# Designing a minibinder against a YkgJ family cysteine cluster protein

The site on this YkgJ family cysteine cluster protein from Planctomycetia posed a mixed chemical problem. Its phenylalanines lay among lysines, arginines and acidic residues, many of them on loops, so a binder had to cover nonpolar rings while accommodating the charges around them.

Target sequence: MGHPDLEDSTVDHDTIVEDWRRNSKSHDDENYEFLRSLKFRDYGFDPDELAAELHERAFQIVDCTRCANCCKTLQIKITDADAQWIAEHLNMTPDAFAEAYLAMDENGERKFRQQPCPFLGEDDRCQIYGVRPTDCREYPFTDKEGFVFRTKGHANRALTCPAVFWMIEEMRKRSLIRTRRKRKRRT

Starting binder, 65 residues: MSLTPAEKRALKYMPVLEAHSAEMDREPHGKTPSTRERGRRLIKERPDLTDEDKEDLEEIMGLRR

Folding the sequences together gives this model.
């Protein structure tokens, strides 16, 4: 399950969100350089394995229905499959849904035409949570293979998502422990 | 502190690794056939690398079957 080094007895949703609010911007450079270093430094852990473990734990602690910051701040890609799924839920045709809610960006990708997300309710809850777009379901992608190659993406996600900030800080703490314990095996 | 020999080799490859990272940031859903093919192309465009270096890069970038 989790590593003993990763257990923090006082960590909860409010603590993570408060730490993120206070520290995410000031730690941005340090977190970026740590994430970049994962491409060449061996800290004694498999980055994909550790990131997946911390991702799971972060989202057991952080309740996204109490945060909603990604819904407030991100523009996400809406695939044709997403549009069909959401339109069916709303009893609309896909074309009617696209006309009402979507716009093309300059790169040819469809996104919601307004920000914050049109389905973010006044209580900060997603009104279509059960049928949310694929990118919303898979965000922040920190459990996907190839973690070390999404350096800029994950650094930016730490500025947006308290859970991502927390897990990157935990990865960095783990890297410091391994560095201090890194001595010759023969000794 | 100091870098191990393996870390020094990986650091030598950083131009390729960072180019691959830029492509992966555009497609965050993980490794796909498309991202693997673009990664292989990045390696082939480096005639300055030995065959051993290219094998190391393929392993680091997860491009082997």

All structures and binding outcomes here were predicted by computation, with no affinity measurements behind them. A script chose the substitutions, and each variant was compared with the baseline, meaning the best design up to that point.

## 1. S21E

Binder Ser21, in helix 1, lay against target Phe149 and hydrogen-bonded to its backbone. Built into the baseline, S21E was predicted to loosen binding greatly. The variant could not be placed reliably on the target. A longer, charged glutamate probably did not fit where serine had approached the backbone so closely.

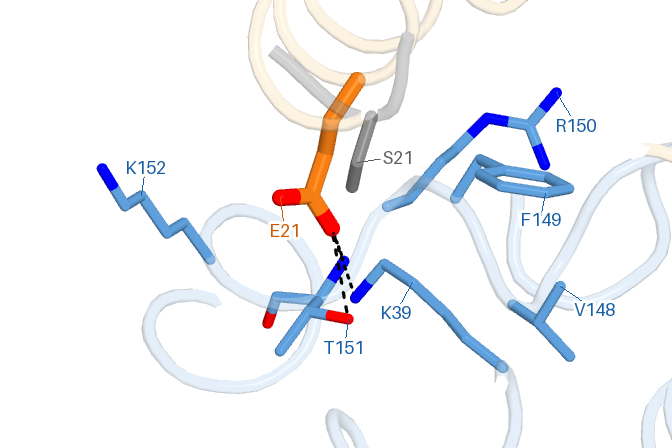
S21E near target Lys39 and Val148 to Lys152, with the old side chain gray, the new one orange and target residues blue. Throughout, dashed lines are the polar contacts of just the one model drawn; only those that persist from model to model count as bonds in the text.

## 2. E18I

Binder Glu18, in helix 1, formed a salt bridge with target Arg36 and touched target Lys39. With E18I, modelled binding suffered badly. No dependable arrangement of the complex emerged. Isoleucine cannot pair with arginine, so loss of the salt bridge was a likely cause.

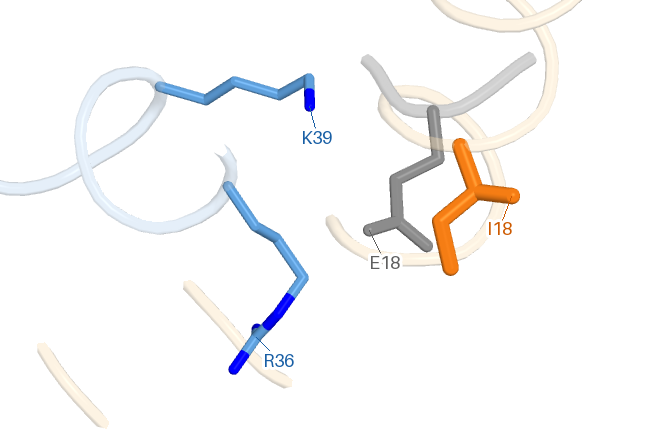
E18I beside target Arg36 and Lys39.

## 3. M61R

Binder Met61 reached from helix 3 to target Phe149. M61R weakened predicted binding. The arginine only grazed target Val148 and Phe149, and binder His29 lost its hydrogen bonds to target Asp135 and Glu138. A charge beside the nonpolar patch may have shifted the binder enough to disturb the His29 loop.

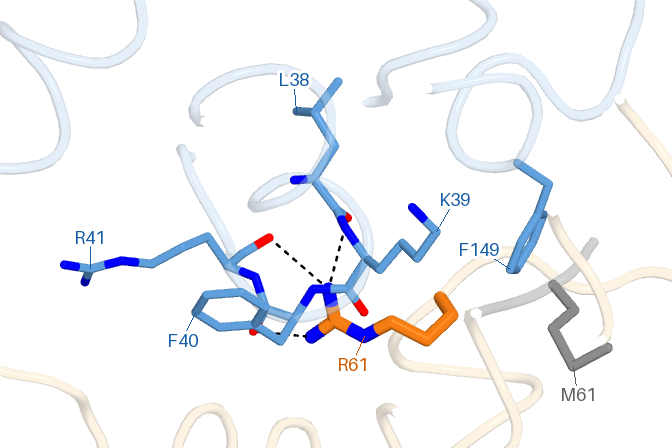
M61R with target Leu38 to Arg41 and Phe149.

## 4. K31R

Binder Lys31, in the loop after helix 1, made only glancing contact with target Glu145 and Gly146. The prediction was that K31R strengthened binding, and this variant became the baseline. Arg31 lay against target Glu145 and formed a salt bridge with it, while binder Glu7 gained contact with target Phe40. Arginine's longer reach and broad charged group probably engaged the glutamate more easily.

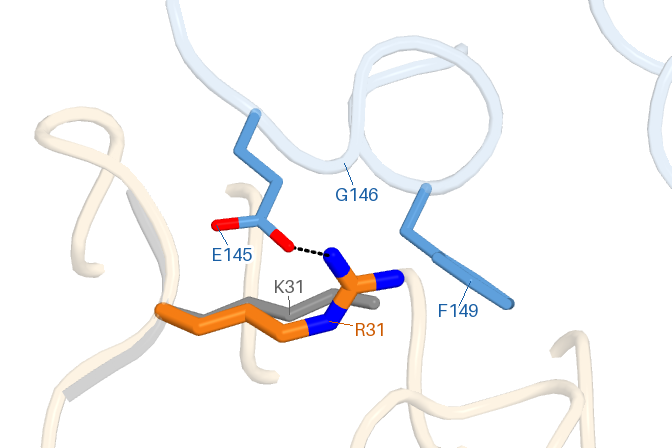
K31R beside target Glu145, Gly146 and Phe149.

## 5. L17M

Binder Leu17, in helix 1, rested against target Lys39 and Phe149. Introduced into the baseline, L17M was predicted to loosen binding sharply. The model found no convincing placement for the binder. Methionine is also nonpolar, so its flexible, unbranched chain may have been a poor match for the space leucine filled.

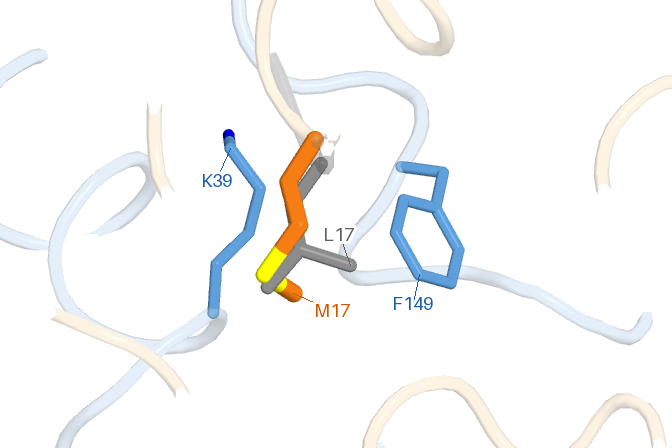
L17M with target Lys39 and Phe149.

## 6. L17F

This substitution put an aromatic ring in place of the same binder leucine, which touched target Lys39 and Phe149. With L17F, computed binding suffered severely. The binder's position was too uncertain to assign contacts. Together with L17M, this suggested that leucine's size and shape mattered beyond hydrophobicity alone.

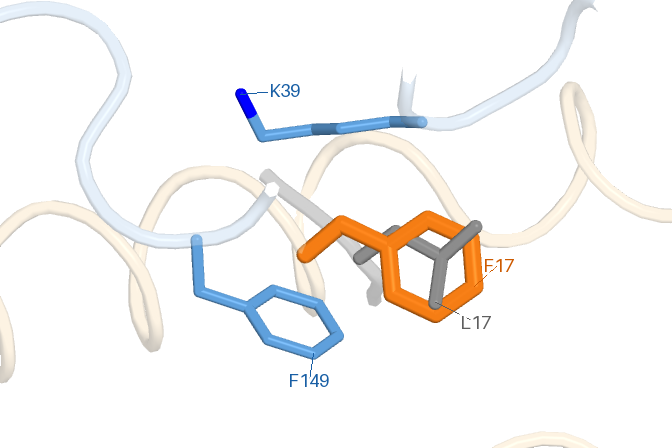
L17F with target Lys39 and Phe149.

## 7. E18Q

In the baseline, binder Glu18 still formed its salt bridge with target Arg36. E18Q greatly weakened predicted binding. No trustworthy complex was obtained. Glutamine keeps roughly the size of glutamate and can still form hydrogen bonds, so this variant pointed more directly than E18I to a need for negative charge.

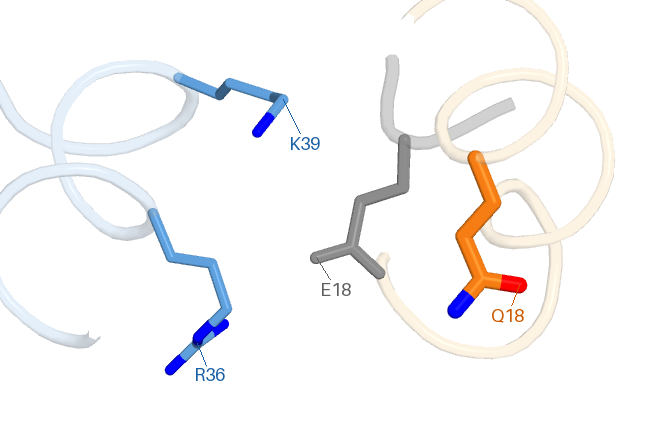
E18Q beside target Arg36 and Lys39.

## 8. E7R

Binder Glu7, early in helix 1, touched target Phe40, formed a salt bridge with target Arg41 and hydrogen-bonded to the backbone of target Asp42. The prediction was that E7R weakened binding by a wide margin. Arg7 still touched Arg41, but brought like charges together. Binder Leu3, Leu11 and Met14 lost contact with target Arg41, Phe40 and Arg36, respectively. Losing the carboxylate's interactions, compounded by repulsion, probably unsettled this end of the helix.

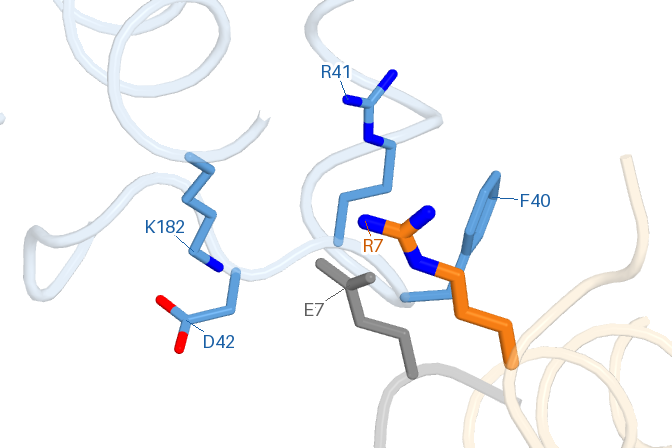
E7R near target Phe40, Arg41, Asp42 and Lys182.

## 9. H29Y

Binder His29, in the loop after helix 1, hydrogen-bonded to target Asp135 and Glu138 and lay against target Phe141. Built into the baseline, H29Y was predicted to tighten binding, and it was carried forward with K31R. Tyr29 kept the hydrogen bond to Asp135 and still touched Glu138 and Phe141, but lost the hydrogen bond to Glu138. Binder Arg31 also gained contact with target Phe149. The larger ring may have seated the loop better, outweighing the lost bond.

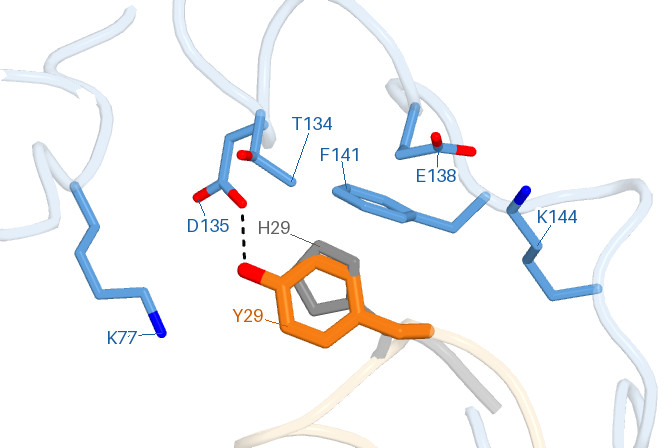
H29Y among target Lys77, Thr134, Asp135, Glu138, Phe141 and Lys144.

## 10. M14Q

Binder Met14, in helix 1, nestled against target Arg36, Lys39 and Phe40. With M14Q, modelled binding suffered heavily. Gln14 retained only Phe40, while binder Glu7 lost contact with that ring and binder Arg31 with target Phe149. New contacts elsewhere, including a salt bridge from binder Glu18 to target Lys39, did not compensate. Methionine probably suited the hydrocarbon stems of arginine and lysine better than a polar amide did.

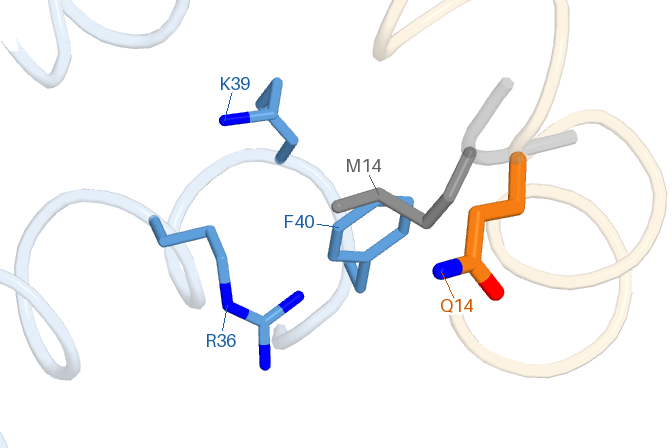
M14Q beside target Arg36, Lys39 and Phe40.

## 11. E7W

Tryptophan replaced binder Glu7, which touched target Phe40 and made polar bonds to target Arg41 and the Asp42 backbone. E7W greatly weakened computed binding. The binder had no well-defined position on the target. As with E7R, the missing carboxylate was a likely cause, and the bulky ring may have added crowding.

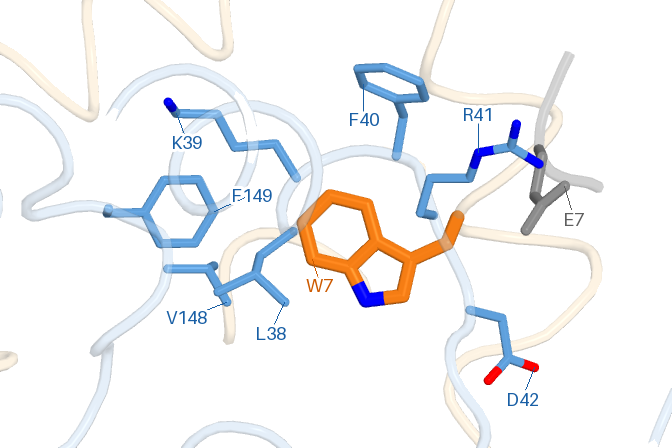
E7W with target Leu38 to Asp42, Val148 and Phe149.

## 12. A10D

Binder Ala10, in helix 1, sat against target Phe40. The prediction was that A10D weakened binding. Asp10 still touched the ring, but binder Leu3 and Glu7 lost their packing against target Arg41, and Glu7 also against Phe40. Gains elsewhere, including a salt bridge from binder Arg31 to target Asp48, were not enough. A carboxylate is costly to remove from water and probably made a poorer neighbour for phenylalanine than a methyl group.

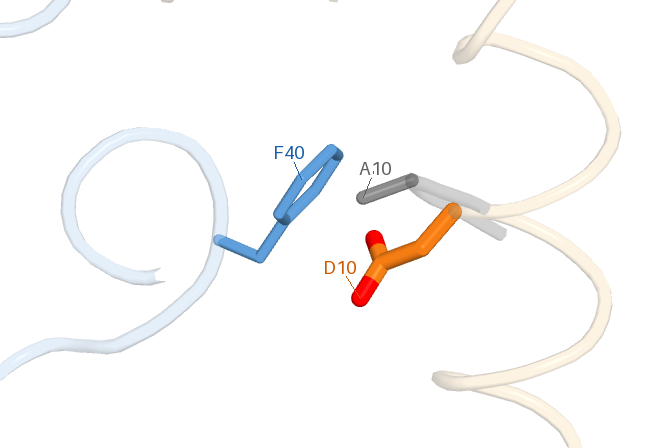
A10D beside target Phe40.

## 13. R31Y

Binder Arg31, introduced earlier in the loop, formed a salt bridge with target Glu145 and touched target Phe149. Placed in the baseline, R31Y was predicted to tighten binding, and it was kept alongside H29Y. Tyr31 gave up the salt bridge and the Phe149 contact, lying instead against target Glu145 and Gly146. Binder Tyr29 gained a hydrogen bond to target Lys77. Glycine leaves the backbone accessible, and a flat ring may have covered it better than lysine or arginine.

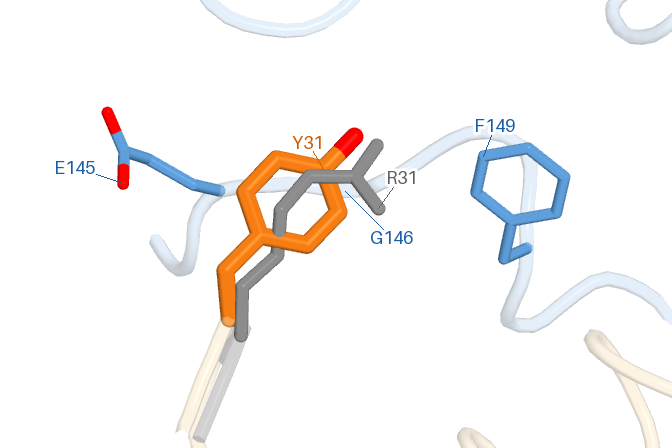
R31Y beside target Glu145, Gly146 and Phe149.

## 14. S2P

Binder Ser2, in the N-terminal loop, hydrogen-bonded through its backbone to target Arg41. With S2P, predicted binding was essentially unaffected, and the baseline was retained. Pro2 kept the bond, which apparently did not depend on the serine side chain. Added contacts from binder Met1 to target Arg41 and from binder Glu18 to target Lys39 brought no clear benefit.

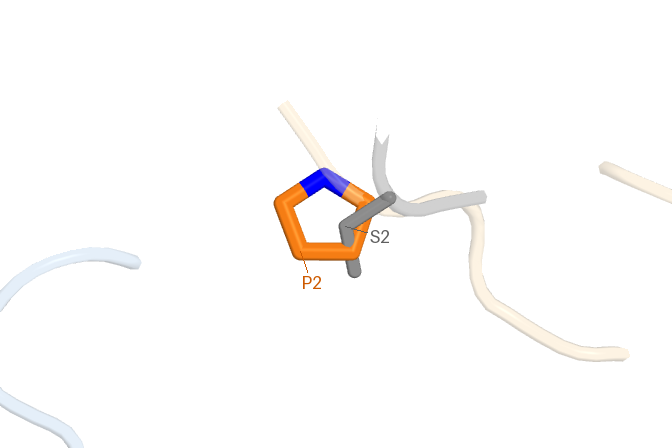
S2P on the binder, with no target residue near enough to be drawn.

## 15. M1Q

Binder Met1, at the tip of the chain, only brushed target Arg41. M1Q left modelled binding about the same and was not adopted. Glutamine made similarly faint contact, suggesting that neither side chain contributed much to the interface.

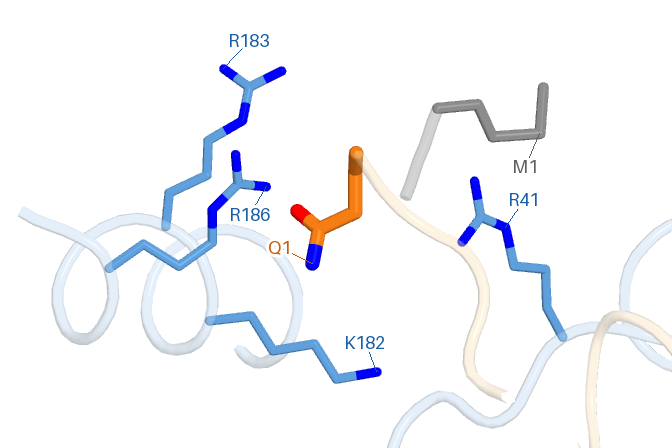
M1Q with target Arg41, Lys182, Arg183 and Arg186.

## 16. E7W

In the baseline that now carried Tyr31, binder Glu7 still engaged target Phe40, Arg41 and the Asp42 backbone. The prediction was again that E7W weakened binding greatly, and the baseline stood. No reliable placement was found, suggesting that the improved loop could not make up for losing this glutamate.

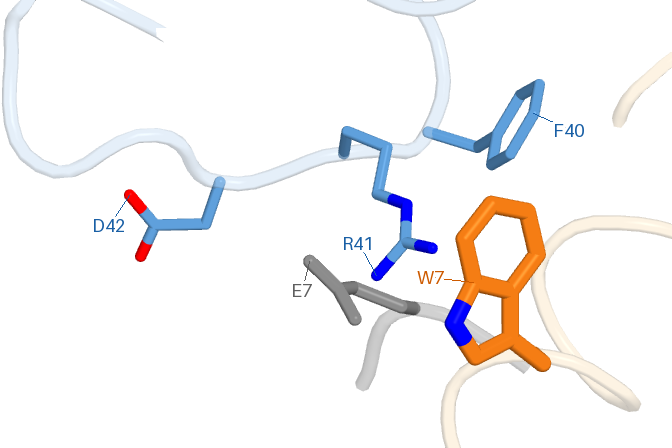
E7W beside target Phe40, Arg41 and Asp42.

## The final design and what the target favored

The best design was variant 13, which differed from the start by H29Y and K31Y, the latter reached by way of arginine. It was predicted to bind far better than the starting design, and its interface was modelled with confidence.

Final sequence: MSLTPAEKRALKYMPVLEAHSAEMDREPYGYTPSTRERGRRLIKERPDLTDEDKEDLEEIMGLRR

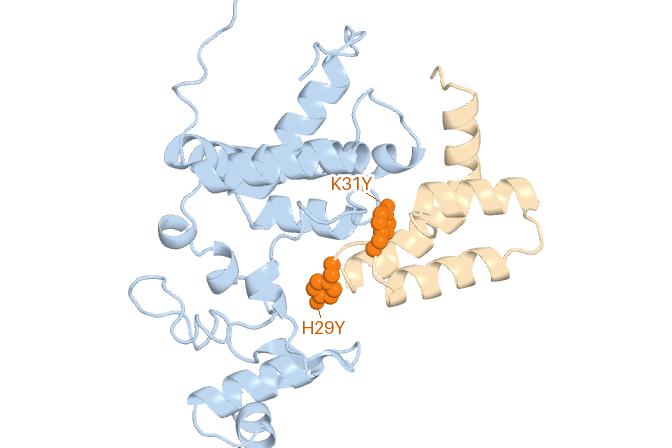
The final complex, with the target pale blue, the binder pale orange and the substituted Tyr29 and Tyr31 side chains as orange spheres.

The predictions favored a binder helix with closely fitted nonpolar side chains: Ala10 against target Phe40, Met14 across target Arg36, Lys39 and Phe40, and Leu17 against target Lys39 and Phe149. They also favored small, polar Ser21 at the backbone of target Phe149, with binder Met61 supporting that patch from helix 3. Binder Leu11, His20, Met24, Asp25 and Pro28 made contacts too, but were never varied.

Charge preferences depended on location. The models favored glutamates at binder positions 7 and 18, facing target Arg41 and Arg36. In the binder loop they preferred tyrosines, with Tyr29 touching target Phe141 and hydrogen-bonding to target Lys77 and Asp135, and Tyr31 covering target Glu145 and Gly146. Binder positions 1 and 2 tolerated the substitutions tried.

The predictions argued against removing either glutamate, reshaping Leu17, making position 14 polar, or placing charged side chains beside the target's phenylalanines at binder positions 10, 21 and 61.